A proline in a loop, with an isoleucine right beside it, is the landmark of this site on the addiction module toxin RelE from Fusobacterium necrophorum. The rest of the site takes in strands that mix aliphatic and charged side chains, and a C-terminal stretch bearing a tyrosine and a phenylalanine. All the structures and binding outcomes here are computed, and none has been measured.

The target sequence: MIKIRYNKQSSKFFKQHQAVKNKFIANLKAFYLEENANVDIKRLQTPIELYRMRIGKYRVIYSIEKNTLILISVEKADTRRDIYKNFP

The starting design, a 91-residue minibinder: GFEEIQRKIEEIKAIEDPREAYTRLKELFVMHVDNSEDVMADLRRKIRRSRSGRKRRKYERMFRWFRRMFREKKRQQDRLARRILRRLAEQ

Predicted structure:
């Protein structure tokens, strides 16, 4: 059993997007319990242990501490579109 | 953009409580690292699809500029992360 700790943002998001929550949980089981590499989970290249799972247009960011998965955020992928601002 | 990321780095540096700073830093890494990878992948696709040498060189300059900016901000974030982790270990 995977212990999951939700925060305020992720709880609110998942209540409004139950299908995304179901896929998130299924992907966790597939990746961590069944060793299925076809799940889009990536360890971010940071000093802090952070993981990103992609589910369609959504991204779930989490960390793992003492066998508990800790939700950081759940976001839609297209929220930052001003990325070329200030290019000469 | 990168200006917003810089502003958030400075805000996090000013946070006295290392646990609050750590939480805020985790959120900043989410915003910056994952989006930047998408941008670079998009620019690589535009380079591959360019039939004009002039357009290809422009996208190549955009890619190198973006990668340089991303690396600079990531180095700042990584240094800040190590500093915060040190403070947490002292508690």
């Amino acid at each position: 059993m995977i212990k999951i700790r939700y925060n305020k943002q992720s709880s609110k998001f998942f209540k409004q997007h139950q299908a995304v929550k179901n896929k998130f949980i299924a992907n966790l089981k597939a990746f961590y319990l069944e060793e299925n590499a076809n799940v889009d989970i990536k360890r971010l290249q940071t000093p802090i242990e952070l993981y990103r799972m992609r589910i369609g247009k959504y991204r779930v960011i989490y960390s793992i501490e003492k066998n508990t998965l800790i939700l950081i955020s759940v976001e839609k992928a297209d929220t930052r579109r001003d990325i070329y601002k200030n290019f000469p | 953009g990168f200006e917003e990321i810089q502003r958030k780095i400075e805000e996090i540096k000013a946070i006295e409580d290392p646990r609050e700073a750590y939480t805020r830093l985790k959120e900043l890494f989410v915003m910056h690292v994952d989006n930047s990878e998408d941008v670079m992948a998009d620019l690589r696709r535009k380079i591959r699809r360019s039939r004009s040498g002039r357009k290809r060189r422009k996208y190549e300059r955009m890619f190198r500029w973006f990668r340089r900016m991303f690396r600079e901000k990531k180095r700042q974030q990584d240094r800040l992360a190590r500093r915060i982790l040190r403070r947490l270990a002292e508690q």

The binder meets the target mainly through its second and third helices. Its Tyr22, Leu25, Phe29, Asp78 and Ala81 gather around the target loop containing Pro47 and Ile48. Along helix 2, its Val30 rests on target Ile61, and its Asp34 and Asp38 pair with arginines on the strands. Its Val39, Leu43, Met62, Trp65 and Phe66 cover the target's C-terminal patch around Ile83, Tyr84 and Phe87. Each round makes substitutions in the current lead, the best binder so far, and is judged against it.

Round 1 combines Tyr22Glu and Asp38Lys in helix 2 with Phe66Tyr in helix 3, and the variant underperforms badly in silico. In the starting design, Tyr22 lies against target Ile48, Asp38 forms salt bridges with target Arg54 and Arg59, and Phe66 touches target Ile83. The variant cannot be placed reliably. A lysine facing arginines is a likely liability, but the other substitutions add polarity beside hydrophobic side chains and may share the blame.

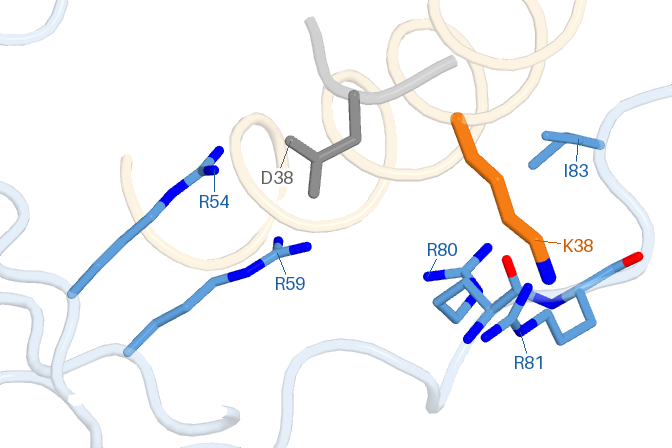
Asp38Lys overlaid on the earlier design's pose near target Arg54, Arg59 and Arg81, with the old side chain gray, the new one orange and target residues blue. Dashes in these pictures mark polar contacts in a single prediction; a bond that most other predictions lack is treated as absent in the text.

In round 2, Leu43Trp, Trp65Ile and Asp78Met together underperform the current lead. Leu43 in helix 2 normally contacts target Tyr84, while in helix 3 Trp65 spreads over target Asn86, Phe87 and Pro88, and Asp78 meets target Pro47. The new binding geometry is uncertain. Crowding at position 43 and loss of a broad ring at 65 are both plausible costs, though neither is isolated.

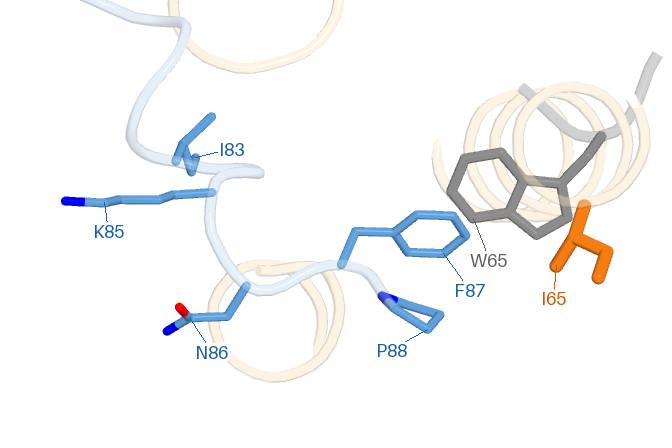
Trp65Ile beside target Asn86, Phe87 and Pro88.

Round 3 tries Ala81Ile alone, which underperforms in silico. The alanine's methyl group projects from helix 3 onto target Pro47 and Ile48, and with isoleucine there is no trustworthy arrangement to inspect. The helix probably approaches this loop too closely to accommodate a larger side chain, even a hydrophobic one.

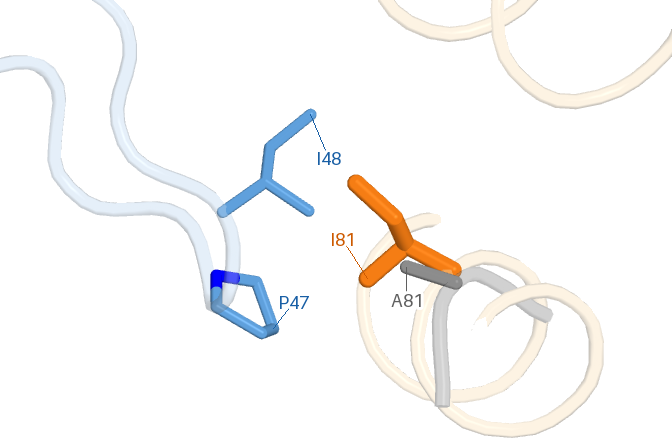
Ala81Ile facing target Pro47 and Ile48.

Val30His, Met62Ala and Leu85Val arrive together in round 4 and underperform by a wide margin. Beforehand, Val30 sits on target Ile61, Met62 in helix 3 lies against target Tyr84 and Phe87, and Leu85, further along that helix, grazes target Pro47. The variant's contacts are unresolved. It puts a polar ring on an aliphatic spot and strips most of a side chain from the aromatic patch, and either could hurt.

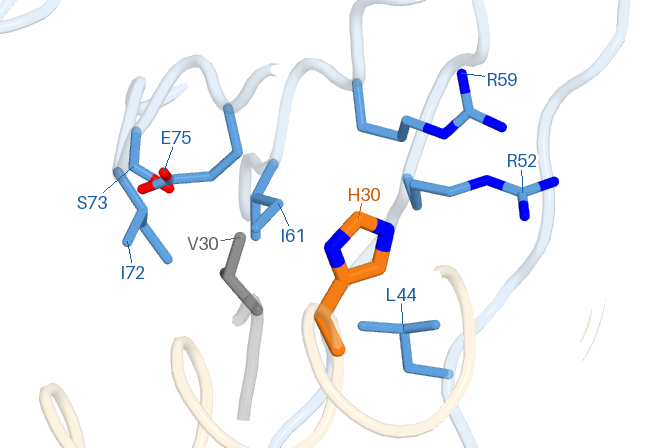
Val30His among target Arg52, Arg59, Ile61 and Glu75.

With Asp38Glu, Arg61Glu and Asp78Glu, round 5 underperforms in silico. At stake are the salt bridges from Asp38 to target Arg54 and Arg59, the packing of Arg61 in helix 3 on target Phe87, and that of Asp78 on target Pro47. No dependable complex emerges, so the effect of lengthening the acids cannot be separated from the charge reversal at position 61.

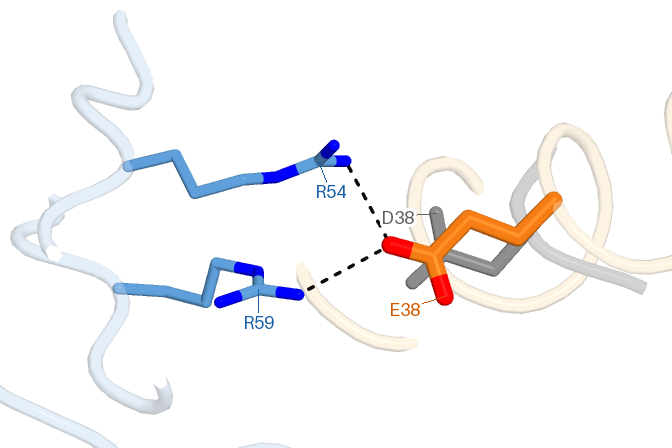
Asp38Glu with target Arg54 and Arg59.

Round 6 brings Gly1Asp, Phe29Ser and Lys58Val, and comes out about level, leaving the starting design as the current lead. Faint contacts from the binder's N-terminus to target Asp82, and from position 58 in helix 3 to target Phe87, disappear. More strikingly, Phe29 in helix 2 covers target Thr46, Ile48 and Leu50, whereas serine only brushes Leu50. The contacts do not explain why that loss is tolerated.

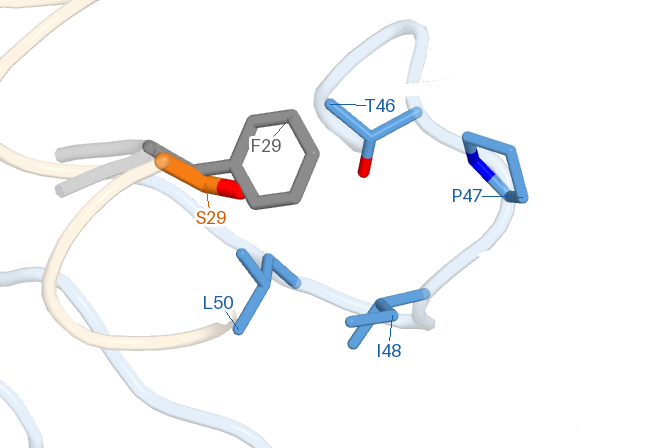
Phe29Ser near target Thr46, Ile48 and Leu50.

Val30Ala, in round 7, outperforms in silico and is carried forward. Alanine still reaches target Ile61, and binder Lys26, a turn away, gains a salt bridge to target Glu65. The smaller side chain may let helix 2 settle more comfortably against the strands, and alanine also generally favors a helix more than valine does.

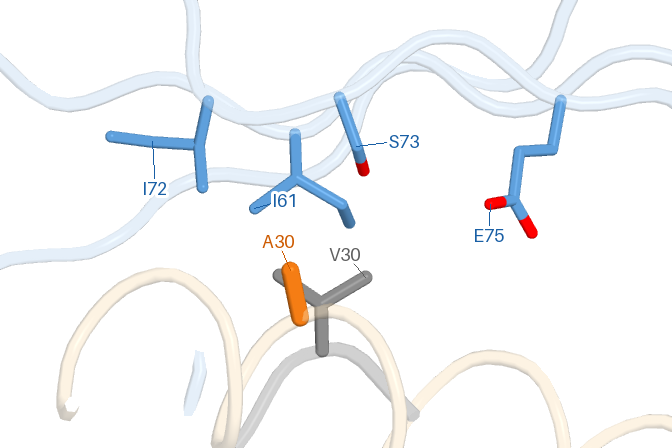
Val30Ala opposite target Ile61, Ile72, Ser73 and Glu75.

Round 8 makes the single substitution Met62Val, which underperforms severely. Methionine lies against target Tyr84 and Phe87, while the valine variant has no convincing placement. A long, flexible, sulfur-containing side chain fits well against aromatic rings, and short, branched valine presumably lacks the reach.

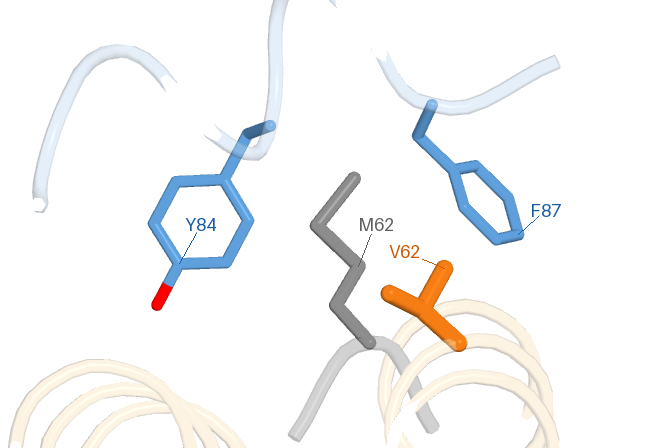
Met62Val next to target Tyr84 and Phe87.

In round 9, Phe29His greatly underperforms the current lead in silico. The phenyl ring's partners are target Thr46, Ile48 and Leu50, and where the imidazole would sit remains unclear. Burying its polar nitrogens on this mostly nonpolar surface may be costly, a penalty that the smaller serine of round 6 could have escaped.

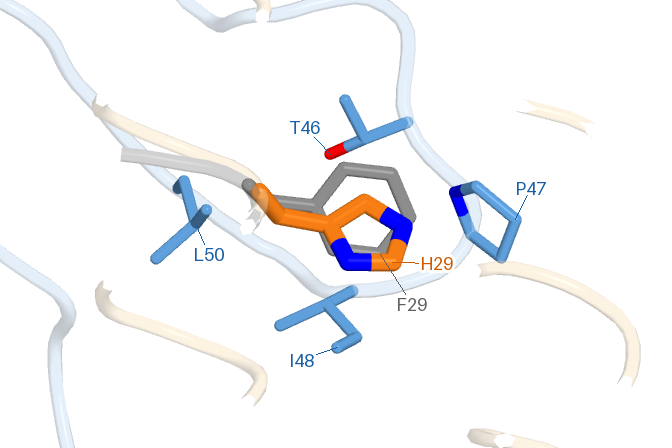
Phe29His alongside target Thr46, Pro47, Ile48 and Leu50.

Round 10 tests Leu25Ile in helix 2, and this variant outperforms the current lead and replaces it. Isoleucine only skims target Ile48, where leucine was well seated, and binder Phe29 also loses its contact with that residue. Meanwhile binder Leu85 comes to rest on it. The benefit seems to come from repacking around the target loop, since position 25 itself now touches less.

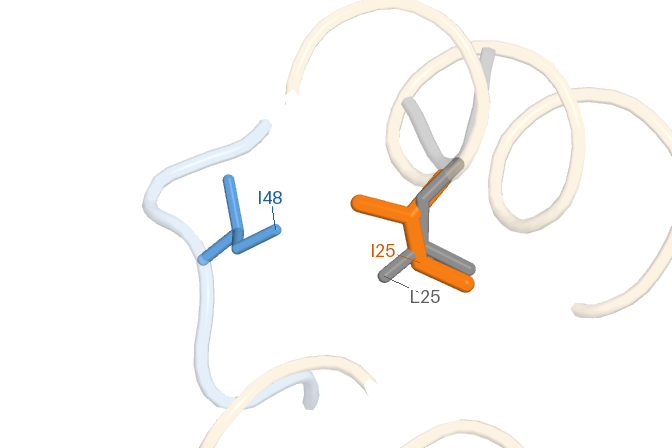
Leu25Ile by target Ile48.

Ala81Thr follows in round 11 and underperforms heavily in silico. Threonine keeps the alanine's contact with target Ile48 but gives up Pro47. Nearby, binder Arg82 leaves target Pro47, binder Leu85 leaves target Ile48, and binder Phe29 trades target Leu50 for Pro47. Even a modest increase in bulk appears to disturb the fit of both helices around the loop.

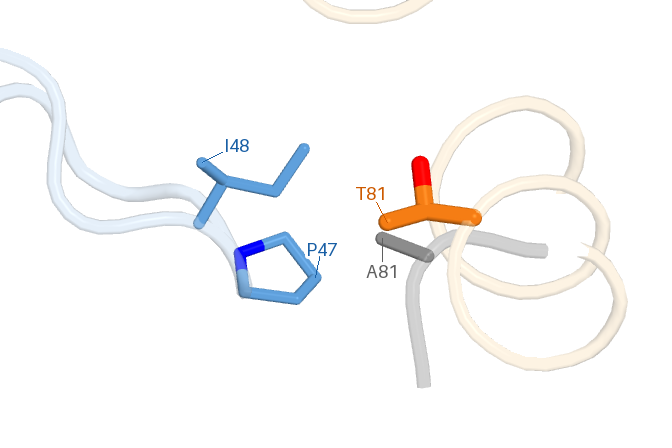
Ala81Thr at target Pro47 and Ile48.

Round 12 puts Ala81Met at the same position, and it underperforms by a long way. The alanine's fit against target Pro47 and Ile48 gives way to a complex too uncertain to interpret. Methionine is neither branched nor appreciably polar, so size is the simplest explanation that also covers isoleucine and threonine.

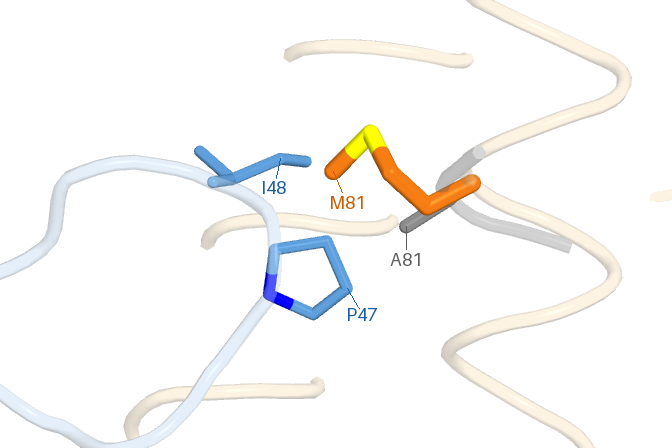
Ala81Met superimposed on the earlier design's pose, with target Pro47 and Ile48.

Asn35Gln, the substitution of round 13, outperforms strongly in silico and joins the current lead. Asparagine at this helix 2 position has no lasting target contact, but glutamine, one methylene longer, lies against target Arg81. Binder Phe2 in helix 1 also gains packing on target Ile83 and Asn86, with a backbone hydrogen bond to the latter. Binder Asp34 and Glu37 lose their salt bridges to target Arg52 and Lys42, respectively, so closer engagement of the C-terminal region apparently outweighs those ion pairs.

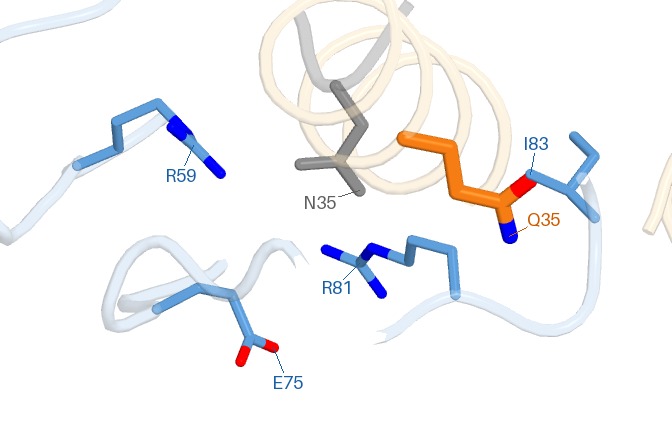
Asn35Gln amid target Arg59, Glu75, Arg81 and Ile83.

Round 14 introduces Met62Tyr, and the result underperforms. Tyrosine retains contact with target Phe87 but exchanges the methionine's packing on target Tyr84 for a hydrogen bond to its backbone. Binder Asp34 gains salt bridges to target Arg52 and Arg80, and binder Gln35 a hydrogen bond to target Glu75, while binder Phe2 lets go of target Ile83 and Asn86. The rigid ring probably shifts the binder, and the added polar contacts do not seem to repay the lost packing.

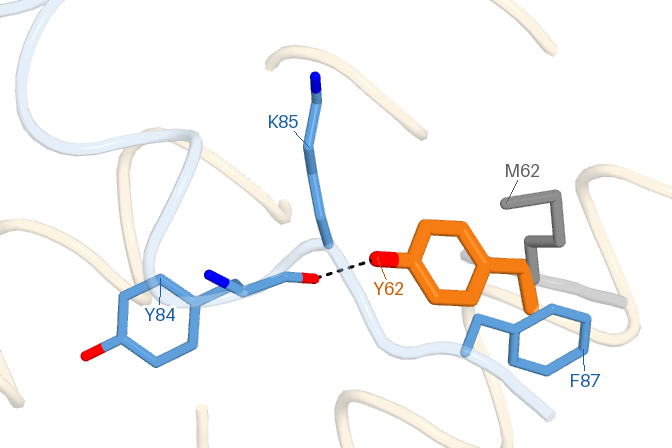
Met62Tyr with target Tyr84, Lys85 and Phe87.

In round 15, Phe29Tyr, Asp34Asn and Gln35Leu jointly outperform in silico, and all three are kept. Tyr29 holds the same contacts with target Thr46 and Leu50. Asp34 had a salt bridge to target Arg59 but sat close to the like charge of target Glu75, whereas neutral Asn34 hydrogen-bonds to target Arg59, Ser73 and Glu75. Leu35 stays on target Arg81 and extends to target Ile83. Relief of repulsion and broader hydrophobic contact are both reasonable explanations, but no single substitution can take the credit.

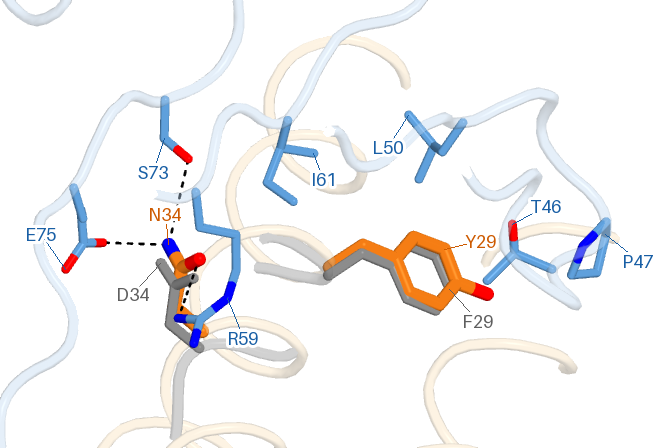
Asp34Asn and Phe29Tyr with target Thr46, Leu50, Arg59, Ser73 and Glu75.

Tyr22Phe makes no appreciable difference in round 16, so the current lead keeps its tyrosine. Either ring lies against target Ile48, which suggests that the contact depends on the aromatic surface and owes little to the hydroxyl.

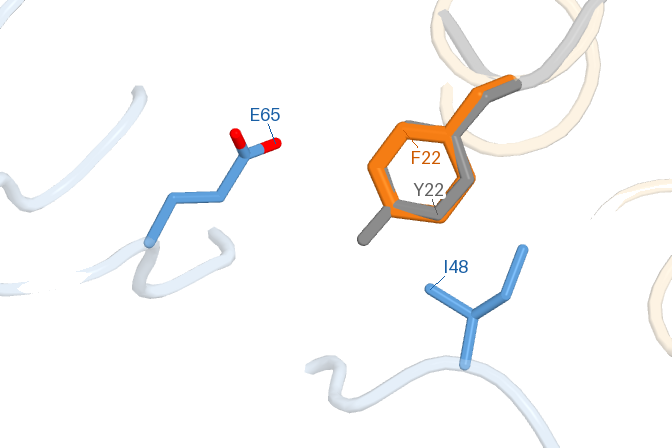
Tyr22Phe near target Ile48 and Glu65.

Round 17 applies Tyr29Gly, which underperforms sharply in silico. The ring's coverage of target Thr46 and Leu50 shrinks to a glancing touch on Leu50. Binder Ile25 gains contact with target Ile48, but binder Glu37 loses its packing on target Arg59, and binder Asp38 its salt bridge to target Arg81. Since serine was tolerated in an earlier combination, the missing ring may be only part of the cause, and glycine could also be loosening helix 2.

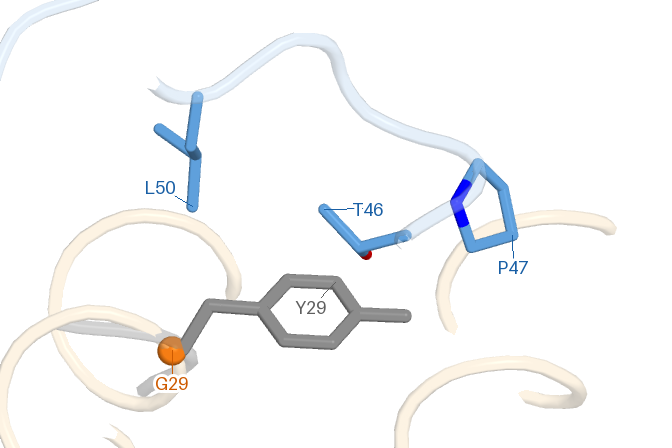
Tyr29Gly across from target Thr46, Pro47 and Leu50.

With Ala30Tyr, round 18 underperforms the current lead by a large margin. Alanine touches only target Ile61, while tyrosine also reaches target Ile72, Ser73 and Glu75, hydrogen-bonding to the last two. Binder Lys26, however, loses its hydrogen bond to target Ser63. More contacts need not mean a better fit: the ring probably props the helix away from the strands, consistent with alanine's advantage over valine.

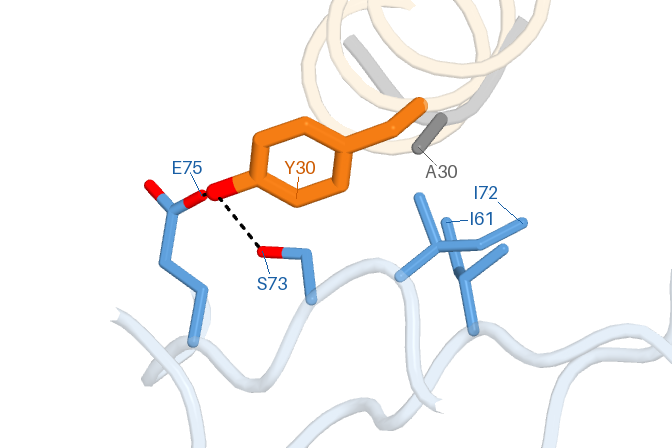
Ala30Tyr beside target Ile61, Ile72, Ser73 and Glu75.

Round 19 tests Asp78Leu, and it underperforms markedly in silico. Leucine keeps the aspartate's contact with target Pro47 and adds target Thr46. Yet binder Lys74 loses its hydrogen bond to the backbone of target Gln45, binder Ala81 comes off target Pro47, and binder Glu37 no longer lies against target Arg59. The bulkier, nonpolar side chain seems to make its own contact at its neighbors' expense.

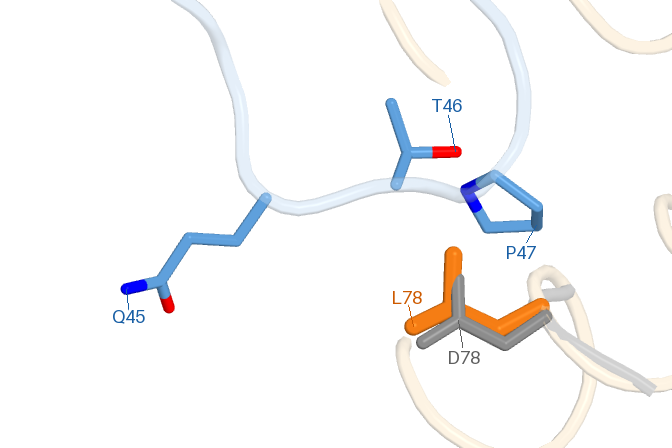
Asp78Leu next to target Gln45, Thr46 and Pro47.

The best design overall is the one from round 15, which differs from the start by Leu25Ile, Phe29Tyr, Val30Ala, Asp34Asn and Asn35Leu. It far outperforms the starting design in silico, and its interface is predicted with confidence.

Its sequence: GFEEIQRKIEEIKAIEDPREAYTRIKELYAMHVNLSEDVMADLRRKIRRSRSGRKRRKYERMFRWFRRMFREKKRQQDRLARRILRRLAEQ

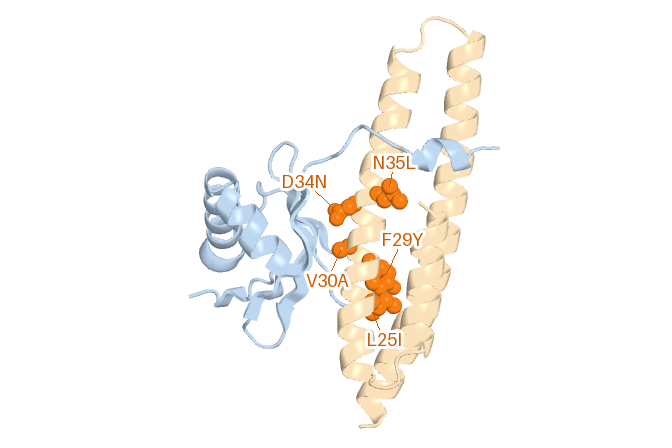
The whole final complex, with the target pale blue, the binder pale orange and the side chains that differ from the start as orange spheres.

At the target's Pro47 and Ile48 loop, the predictions favor a close fit. That means alanine at binder position 81, aspartate over leucine at 78, isoleucine over leucine at 25, and either tyrosine or phenylalanine at 22. Position 29 does well with those same rings and poorly with histidine or glycine, although the serine variant leaves open whether a ring is essential.

Over the strands, they favor a small residue, alanine, at binder position 30 against target Ile61. The best design pairs its Glu37 and Asp38 with target arginines, but uses a neutral hydrogen-bonding side chain at 34, where target Glu75 is near. Toward the target's C-terminus, the preference is for a side chain at binder position 35 that reaches target Arg81, as glutamine and leucine do, and for flexible methionine at 62 over valine or tyrosine. Binder Phe2, Leu43, Trp65 and Phe66 complete the hydrophobic cover there, though none is tested alone. The main things to avoid for predicted binding are added bulk at binder positions 30 and 81, and new contacts that come at the cost of the surrounding fit.